Designing a minibinder against a Streptomyces TerB family protein

The target is a tellurite resistance TerB family protein from Streptomyces, or possibly one domain of it.

Target sequence: MALWDRFKESAATMQTQLNAKKNDLKSGAFRDASMAMCALVAAADGTVDPTERQRVAQLISTNDVLNNFPAADLQRRFDDALNKLAA

Starting binder: SSEEKELIKAAMINIVISIIALKFIFEESTSEAGLKKAKKQIKEKIKGAKELIEAAEEVGMKILAKVLKKIRKELKKDHKEVEEELEEAESS

Predicted complex (target, then binder):
């Protein structure tokens, strides 16, 4: 119990501390690097089934750090990155 | 458990996005104040990554733990780099 409570608090803190200077986060290089890493994380334990793919896509679309980019663009880039890993 | 694995994967998605964002924000920083902020932020991510690695190992997510260990190692290099740049700025 204490480990998972502490981890949950740490995970929430991990999300929130980079909202300053969002103009630096409009770069396509940032978008593409982020989507490549998300694909790597999603596929790390094996094949990404449709349910898991949708779950990660929703995490991407709701992430405040990525909100400079249209959600459809993020999802397309994520899908492209996953497909390259599968090839 | 299945719930624990889903939580860990979500946290890992969020931390890797934050780490990449941190790199882009602080690649542009040359001021002493910006470097001090970068040092603090990098150290916080190193600590968060350690906790996530431990949680991932506990539920048997060995591949994800290995990926995050590599990312944490790169963050430690970044932290040392920022420390060196700060020492130069303070000495100049």
């Amino acid at each position: 119990m204490a480990l998972w409570d502490r981890f949950k608090e740490s995970a929430a803190t991990m999300q929130t501390q980079l909202n300053a200077k969002k103009n630096d986060l409009k770069s396509g290089a940032f978008r593409d690097a982020s989507m490549a890493m998300c694909a790597l994380v999603a596929a790390a334990d094996g094949t990404v089934d449709p349910t898991e793919r949708q779950r990660v896509a929703q995490l991407i679309s709701t992430n405040d750090v990525l909100n400079n980019f249209p959600a459809a663009d993020l999802q397309r880039r994520f899908d492209d990155a996953l497909n390259k890993l599968a090839a | 458990s299945s719930e624990e694995k889903e939580l860990i994967k979500a946290a890992m998605i969020n931390i890797v996005i934050s780490i990449i964002a941190l790199k882009f924000i602080f690649e542009e920083s040359t001021s002493e104040a910006g470097l001090k902020k970068a040092k603090k932020q990098i150290k916080e991510k190193i600590k968060g990554a350690k906790e996530l690695i431990e949680a991932a190992e506990e539920v048997g997510m060995k591949i994800l733990a290995k990926v995050l260990k590599k990312i944490r190692k790169e963050l430690k290099k970044d932290h040392k780099e920022v420390e060196e740049e700060l020492e130069e700025a303070e000495s100049s």

All structures and outcomes here are computed predictions, and none has been tested at the bench.

Trial 1. With A10K and S18M applied, predicted binding is greatly reduced. On the binder's first helix, Ala10 sits against the target's Leu59, while Ser18 only grazes the target's Met14 and Leu18. The variant cannot be placed reliably, so there are no new contacts to read. A charged lysine beside that leucine is a plausible culprit, though the methionine may contribute. The starting design remains the running best.

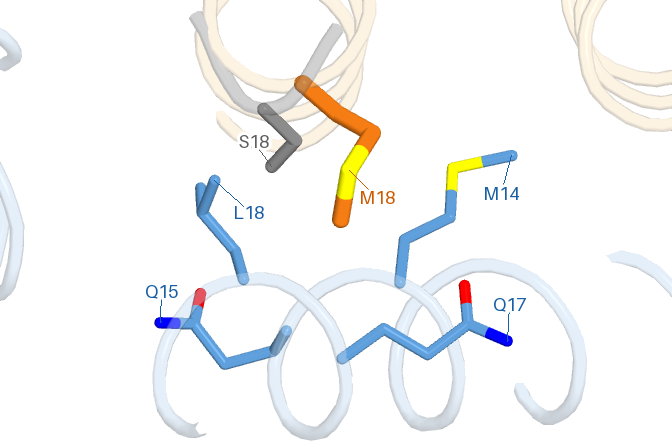
S18M near the target's Met14, Gln15 and Leu18, with the old side chain gray, the new one orange and target residues blue. Here and below, any dashes link polar atoms that lie close in one sampled model; some don't hold up in repeat predictions, and the text doesn't count them.

Trial 2. With F24E and S92N introduced, predicted affinity falls steeply. The binder's Phe24 lies against the target's Ala29 and Phe30, whereas Ser92, at the binder's tail, has no lasting contact. No dependable complex emerges. I suspect the glutamate, which offers a carboxylate to a nonpolar patch that an aromatic ring covered.

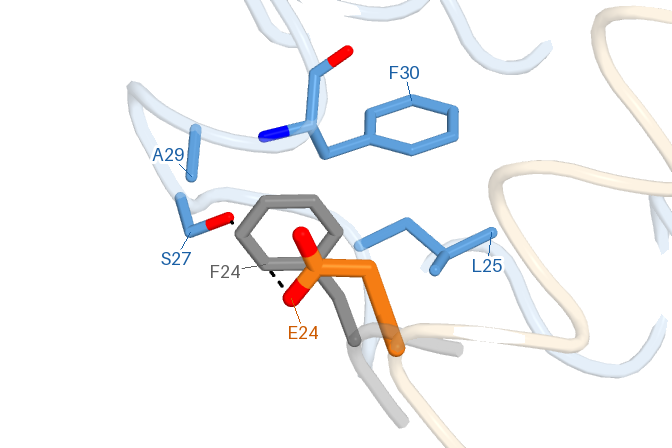
F24E with the target's Leu25, Ser27, Ala29 and Phe30.

Trial 3. For E6V, V16A and L52R, the predicted binding outlook is strongly negative. The binder's Glu6 forms a salt bridge with the target's Arg55, its Val16 meets the target's Met37 and Val41, and its Leu52, on the second helix, leans on the target's Phe7. Removing a charge pair, shrinking a hydrophobic side chain and putting arginine into a greasy contact could each hurt, and the variant's position is too uncertain to say which does.

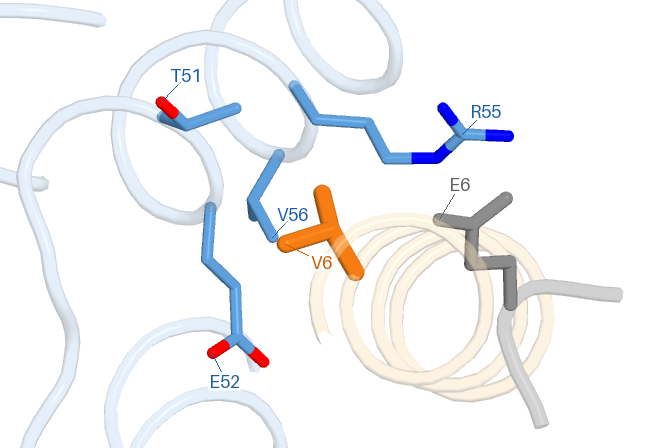
E6V near the target's Glu52, Arg55 and Val56, with the variant laid onto the earlier design's pose.

Trial 4. Compared with the running best, the variant with E4Y, E6G and N14Q has much lower modelled affinity. The binder's Tyr4 fails to keep the contact Glu4 made with the target's Trp4, and Gly6 cannot bridge to the target's Arg55. The binder's Gln14 rests on the target's Leu59, giving up Asn14's hydrogen bond to the target's Asn63. The whole binder shifts, pulling its Leu7 and Ile8 off the target's Phe7 and its Val16 off the target's Val41. The lost polar pairs may have helped hold the helix in register.

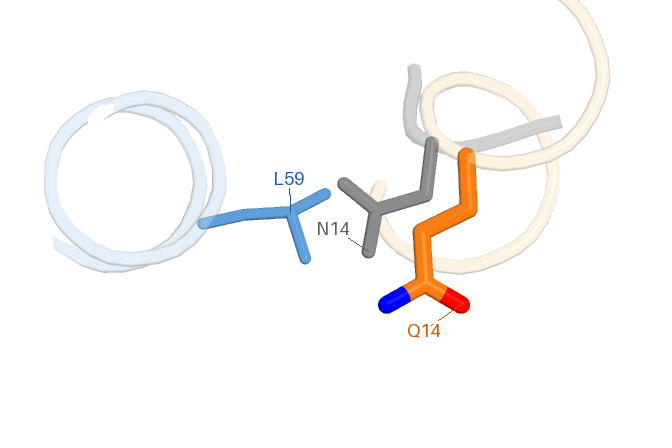
N14Q beside the target's Leu59, with the old binder laid onto the new pose.

Trial 5. With E4V and I17L applied, binding is expected to be far weaker. The binder's Glu4 touches the target's Trp4, and its Ile17 nestles among the target's Cys38, Asn63, Val65 and Leu66. The variant finds no convincing placement. Leucine is the same size as isoleucine but branches farther from the backbone, so shape may matter in this pocket, although the swap at position 4 cannot be excluded.

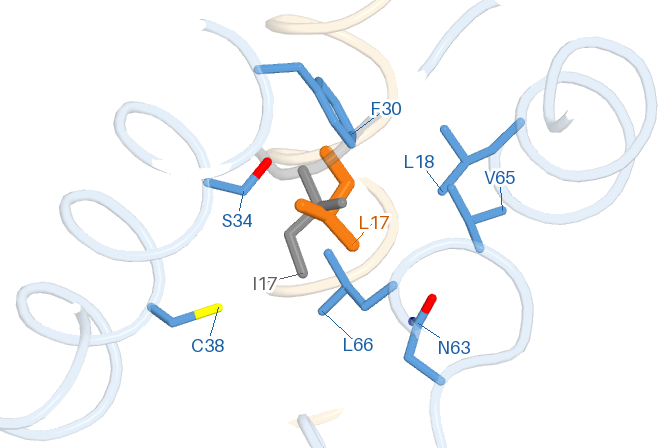
I17L among the target's Cys38, Asn63, Val65 and Leu66.

Trial 6. With A10L and I20V introduced, predicted affinity falls. The binder's Leu10 adds the target's Val56 to the existing Leu59 contact, and its Val20 keeps the target's Phe30, Ala33 and Met37 while adding Ser34. Both look comfortable locally. Near the start of the helix, however, the binder's Glu4 leaves the target's Trp4 and its Leu7 leaves the target's Phe7, which may outweigh the gains. Neither swap is kept from this trial.

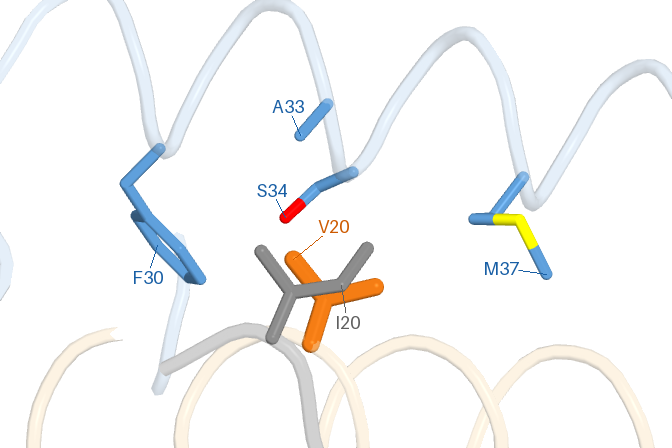
I20V against the target's Phe30, Ala33, Ser34 and Met37.

Trial 7. The computed outlook for L7M, K9D and A55Q is very poor. The binder's Lys9 forms a salt bridge with the target's Glu52 and hydrogen-bonds to the backbone of the target's Ala42, while the binder's Leu7 and Ala55 both touch the target's Phe7. The model cannot settle on a complex. Charge reversal is the obvious suspect, since aspartate would repel that glutamate and could not donate the hydrogen bond, but the other swaps also alter a hydrophobic contact.

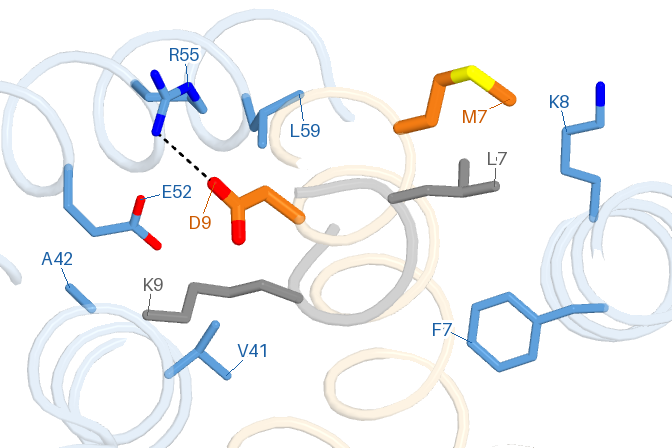
K9D and L7M near the target's Phe7, Lys8, Ala42 and Glu52.

Trial 8. The variant with I20L and A55S has far lower predicted affinity than the running best, and no trustworthy bound arrangement. The binder's Ile20 fits against the target's Phe30, Ala33 and Met37, where leucine's different branching may be awkward. Serine at binder position 55 also brings a hydroxyl to a spot that faced the target's Phe7. The two effects cannot be separated.

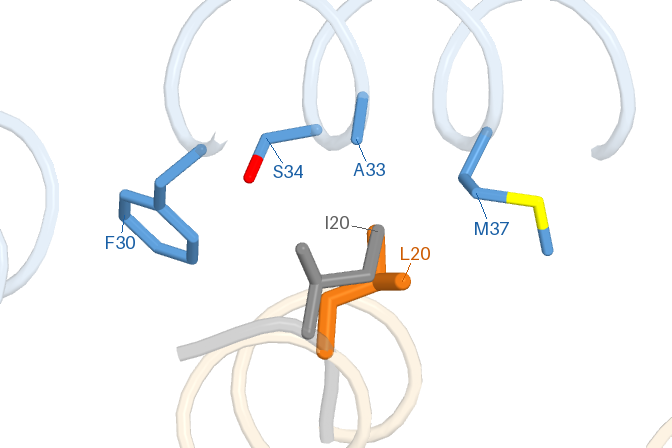
I20L with the target's Phe30, Ala33, Ser34 and Met37.

Trial 9. With F24T and E51Q applied, modelled binding is reduced. The binder's Thr24 touches the target's Leu25 but no longer reaches Ala29 and Phe30. On the second helix, the binder's Gln51 preserves Glu51's hydrogen bond to the target's Ser10, with less packing around it. Losing the ring's coverage seems the likelier cost.

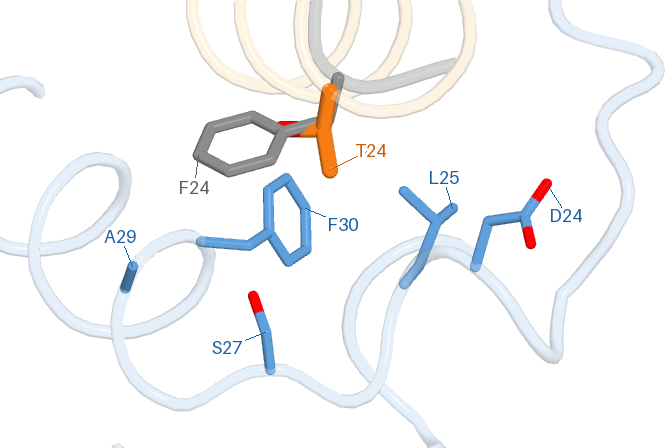
F24T near the target's Leu25, Ala29 and Phe30.

Trial 10. With F24M and I25L introduced, computed affinity drops sharply. The binder's Met24 still meets the target's Ala29 and Phe30, and its Leu25 extends from the target's Leu25 to Lys21 and Asp24. Farther away, the binder's Leu7 and Ile8 lose the target's Phe7, and its Val16 loses the target's Val41. Repacking this end of the helix may unseat the rest, so the local contacts alone would mislead.

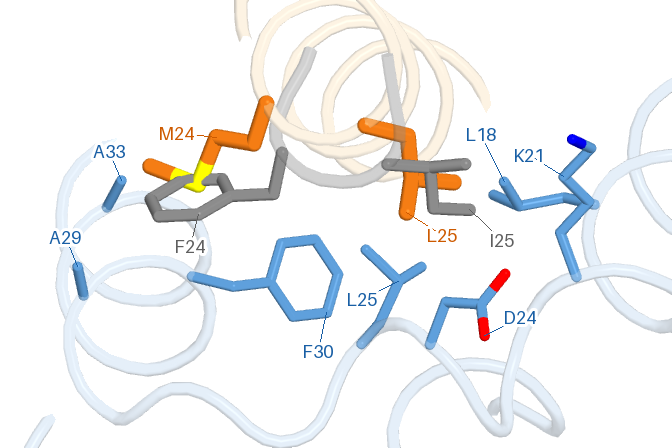
F24M and I25L with the target's Lys21, Asp24, Leu25, Ala29 and Phe30.

Trial 11. For I20V and G48N, the predicted binding outlook is positive. The binder's Val20 again covers the target's Phe30, Ala33, Ser34 and Met37. Its Gly48 only brushed the target's Ser10 and Met14, but Asn48 has a side chain to lay against the target's Phe7. Replacing glycine may also steady the second helix. The gain comes despite the binder's Glu28 approaching the like-charged Asp24 of the target. Since I20V also appeared in the loss of trial 6, its partner seems to matter. Both swaps enter the running best.

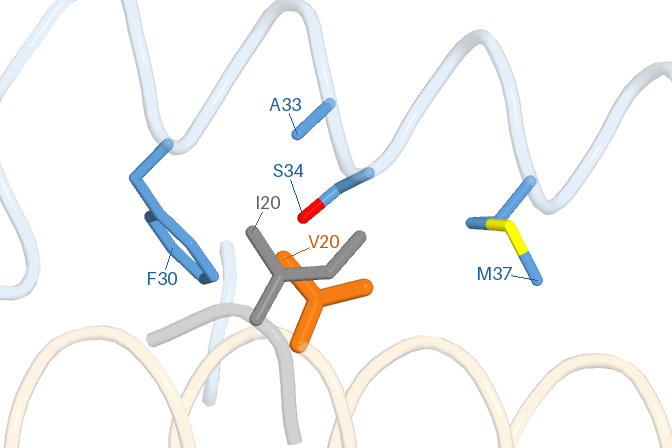
I20V beside the target's Phe30, Ala33, Ser34 and Met37.

Trial 12. Against the new running best, the variant with A11E and S18R has much lower predicted affinity. The binder's Arg18 hydrogen-bonds to the target's Gln15 and lies along the target's Leu18, but its Glu11 loses the contact alanine had with the target's Phe7. On the third helix, the binder's Leu64 also comes away from the target's Val41 and Ala44. The new hydrogen bond apparently cannot pay for these nonpolar losses.

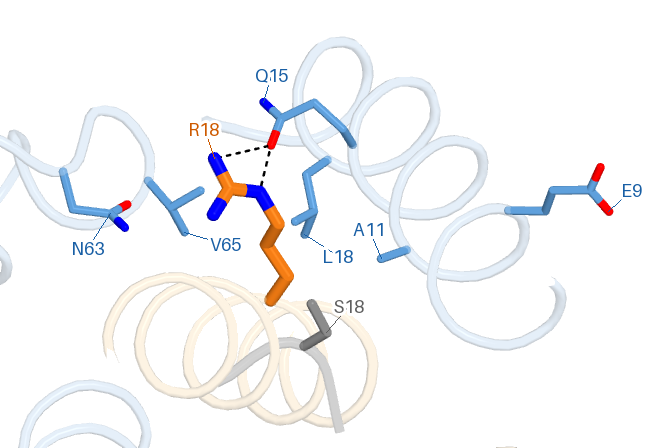
S18R near the target's Gln15, Leu18, Asn63 and Val65.

Trial 13. With E6D and F24Y applied, binding is predicted to weaken. The binder's shorter Asp6 retains the salt bridge to the target's Arg55. Its Tyr24 keeps the target's Ala29 and Phe30 but loses Ala33, which Phe24 reaches in the running best. The added hydroxyl may displace the ring, though such small contact changes explain the result only partly.

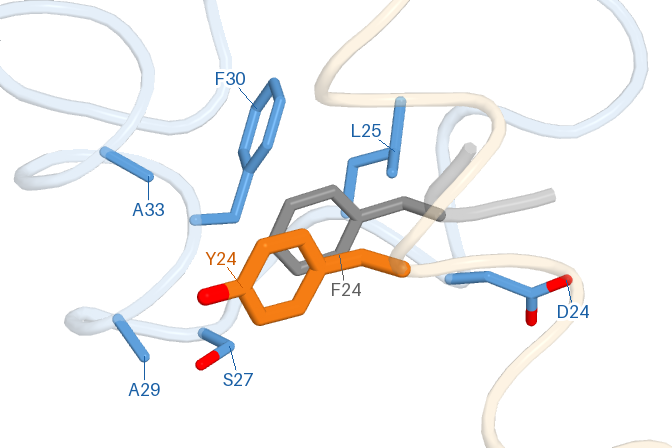
F24Y with the target's Ala29, Phe30 and Ala33.

Trial 14. With K45E and A55L introduced, predicted affinity rises. By now the binder's Ala55 only skims the target's Leu3, whereas Leu55 engages both Leu3 and Trp4, a natural match for a larger hydrophobic side chain. The binder's Glu45 rests against the target's Met14, where Lys45 had no stable partner. The binder's Ala21 and Leu22 also pick up the target's Leu18, and the unfavorable pairing of its Glu28 with the target's Asp24 eases. Both swaps are carried forward and share the credit.

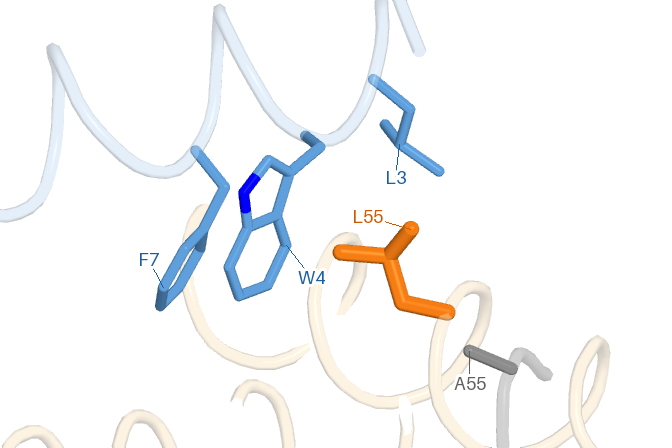
A55L against the target's Leu3, Trp4 and Phe7.

Trial 15. The modelled outlook for A10L, Q41M and E51M is favorable. The binder's Leu10 spans the target's Val56 and Leu59. Its Met41 keeps glutamine's contacts with the target's Met14 and Gln17 and adds Leu18, while its Met51 adds the target's Arg6 to Leu3 and Phe7. The binder's Asn48 also gains a hydrogen bond to the target's Ser10. Flexible, nonpolar methionines plausibly suit these largely hydrophobic surfaces better than the polar residues did. A10L, part of a loss in trial 6, is at least tolerated in this setting. All three join the running best.

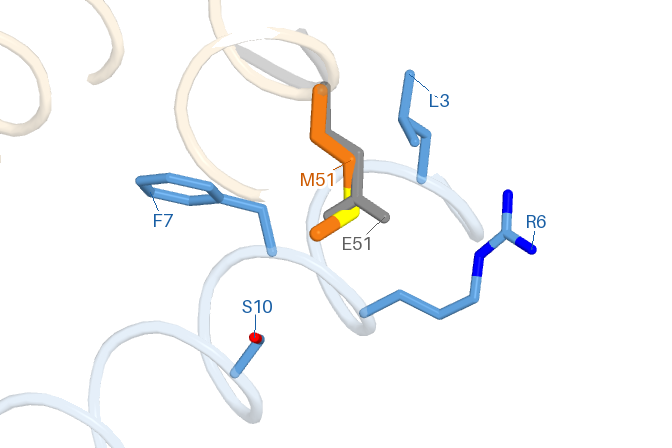
E51M with the target's Leu3, Arg6, Phe7 and Ser10.

Trial 16. The variant with I17V and V67L has about the same predicted affinity as the running best. The binder's Val17 holds the target's Val65 and Leu66 but lets go of Cys38 and Asn63. On the third helix, its Leu67 makes firmer contact with the target's Leu40 and Val41 than Val67 did. A loss and a gain may be cancelling, and neither swap is kept. Valine shares isoleucine's branching next to the backbone, which could be why it is tolerated here.

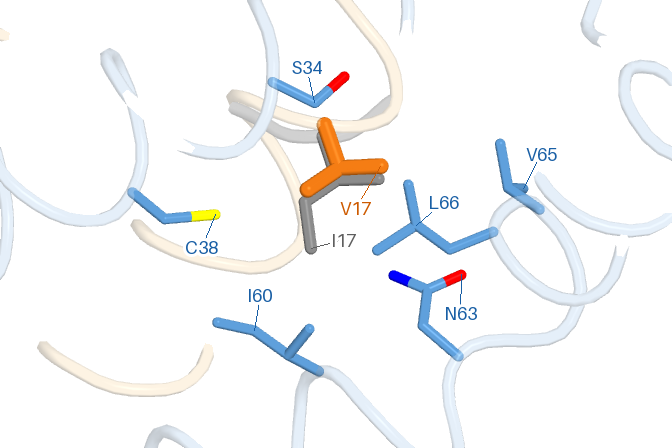
I17V near the target's Cys38, Asn63, Val65 and Leu66.

Trial 17. With A11E and I63N applied, computed binding is greatly reduced. The binder's Glu11 stays against the target's Trp4 and Phe7, placing a charge among aromatic rings. The binder's Asn63 trades isoleucine's contact with the target's Asp45 for a hydrogen bond to the backbone of the target's Ala44, and the binder's Lys9 loses its salt bridge to that same Asp45. A11E also featured in trial 12's large drop, making it suspect, though it is never tested alone.

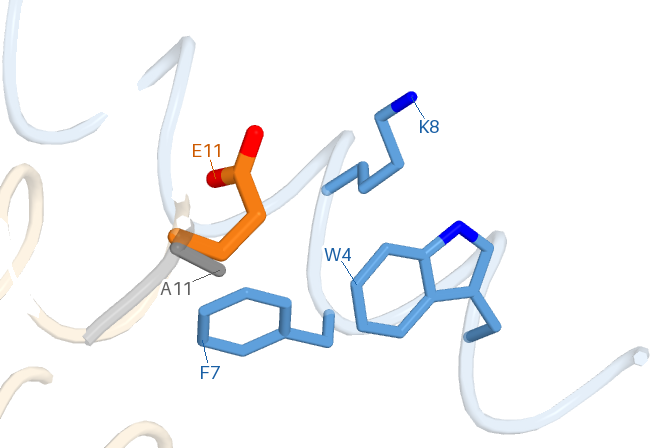
A11E beside the target's Trp4, Phe7 and Lys8.

Trial 18. With E6L and I63N introduced, predicted affinity falls. The binder's Leu6 lies against the target's Glu52 and Arg55 but cannot form the salt bridge. The binder's Asn63 touches the target's Asp45 and makes a hydrogen bond to it involving the backbone, yet Lys9 again loses its salt bridge there. That repeated loss suggests I63N disturbs the lysine's pairing, and new contacts elsewhere do not compensate.

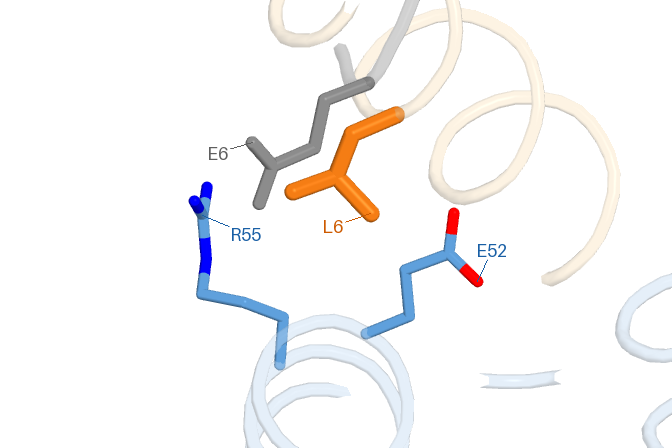
E6L with the target's Glu52 and Arg55.

The best design overall comes from trial 15. It carries A10L, I20V, Q41M, K45E, G48N, E51M and A55L, has a confidently modelled interface, and is predicted to bind far better than the start.

Final binder: SSEEKELIKLAMINIVISIVALKFIFEESTSEAGLKKAKKMIKEEIKNAKMLIELAEEVGMKILAKVLKKIRKELKKDHKEVEEELEEAESS

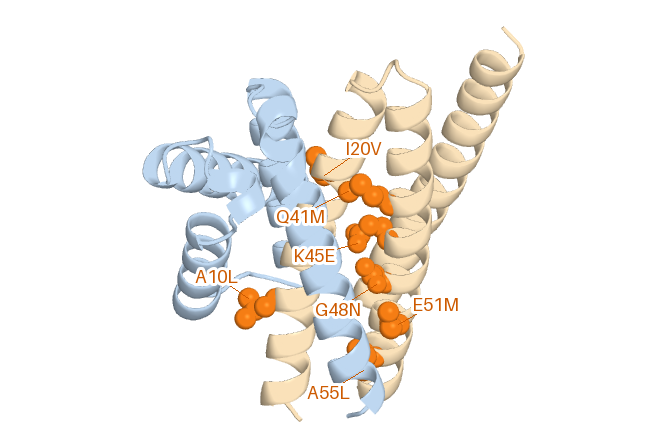
The final complex, with the target pale blue, the binder pale orange and the side chains that differ from the start as orange spheres.

The predictions favor a hydrophobic face along the binder's first helix. Leu10, Ile13, Val16, Ile17 and Val20 cover the target's surface from Phe30 to Val41 and from Val56 to Leu66, and the binder's Phe24 extends that coverage over the target's Ala29, Phe30 and Ala33. Isoleucine or valine looks preferable to leucine at binder positions 17 and 20, and every variant replacing Phe24 fares worse.

Polar partners accompany that face: an acid at binder position 6 for the target's Arg55, lysine at 9 for the target's Asp45, Glu52 and Ala42 backbone, and asparagine at 14 for the target's Asn63. The gains come mostly with swaps on the second helix, where the predictions favor sizeable nonpolar side chains at 41, 51 and 55 against the target's Leu3, Trp4, Phe7, Met14 and Leu18, with Asn48 bonding to the target's Ser10. On the third helix, they favor keeping Ile63 and Leu64 beside the target's Asp45.

The swaps to avoid are those that put charge at binder positions 10, 11, 24 or 52, remove the salt bridges, or add local contacts while loosening the rest of the interface. Since every trial combines swaps, these position-by-position preferences remain inferences.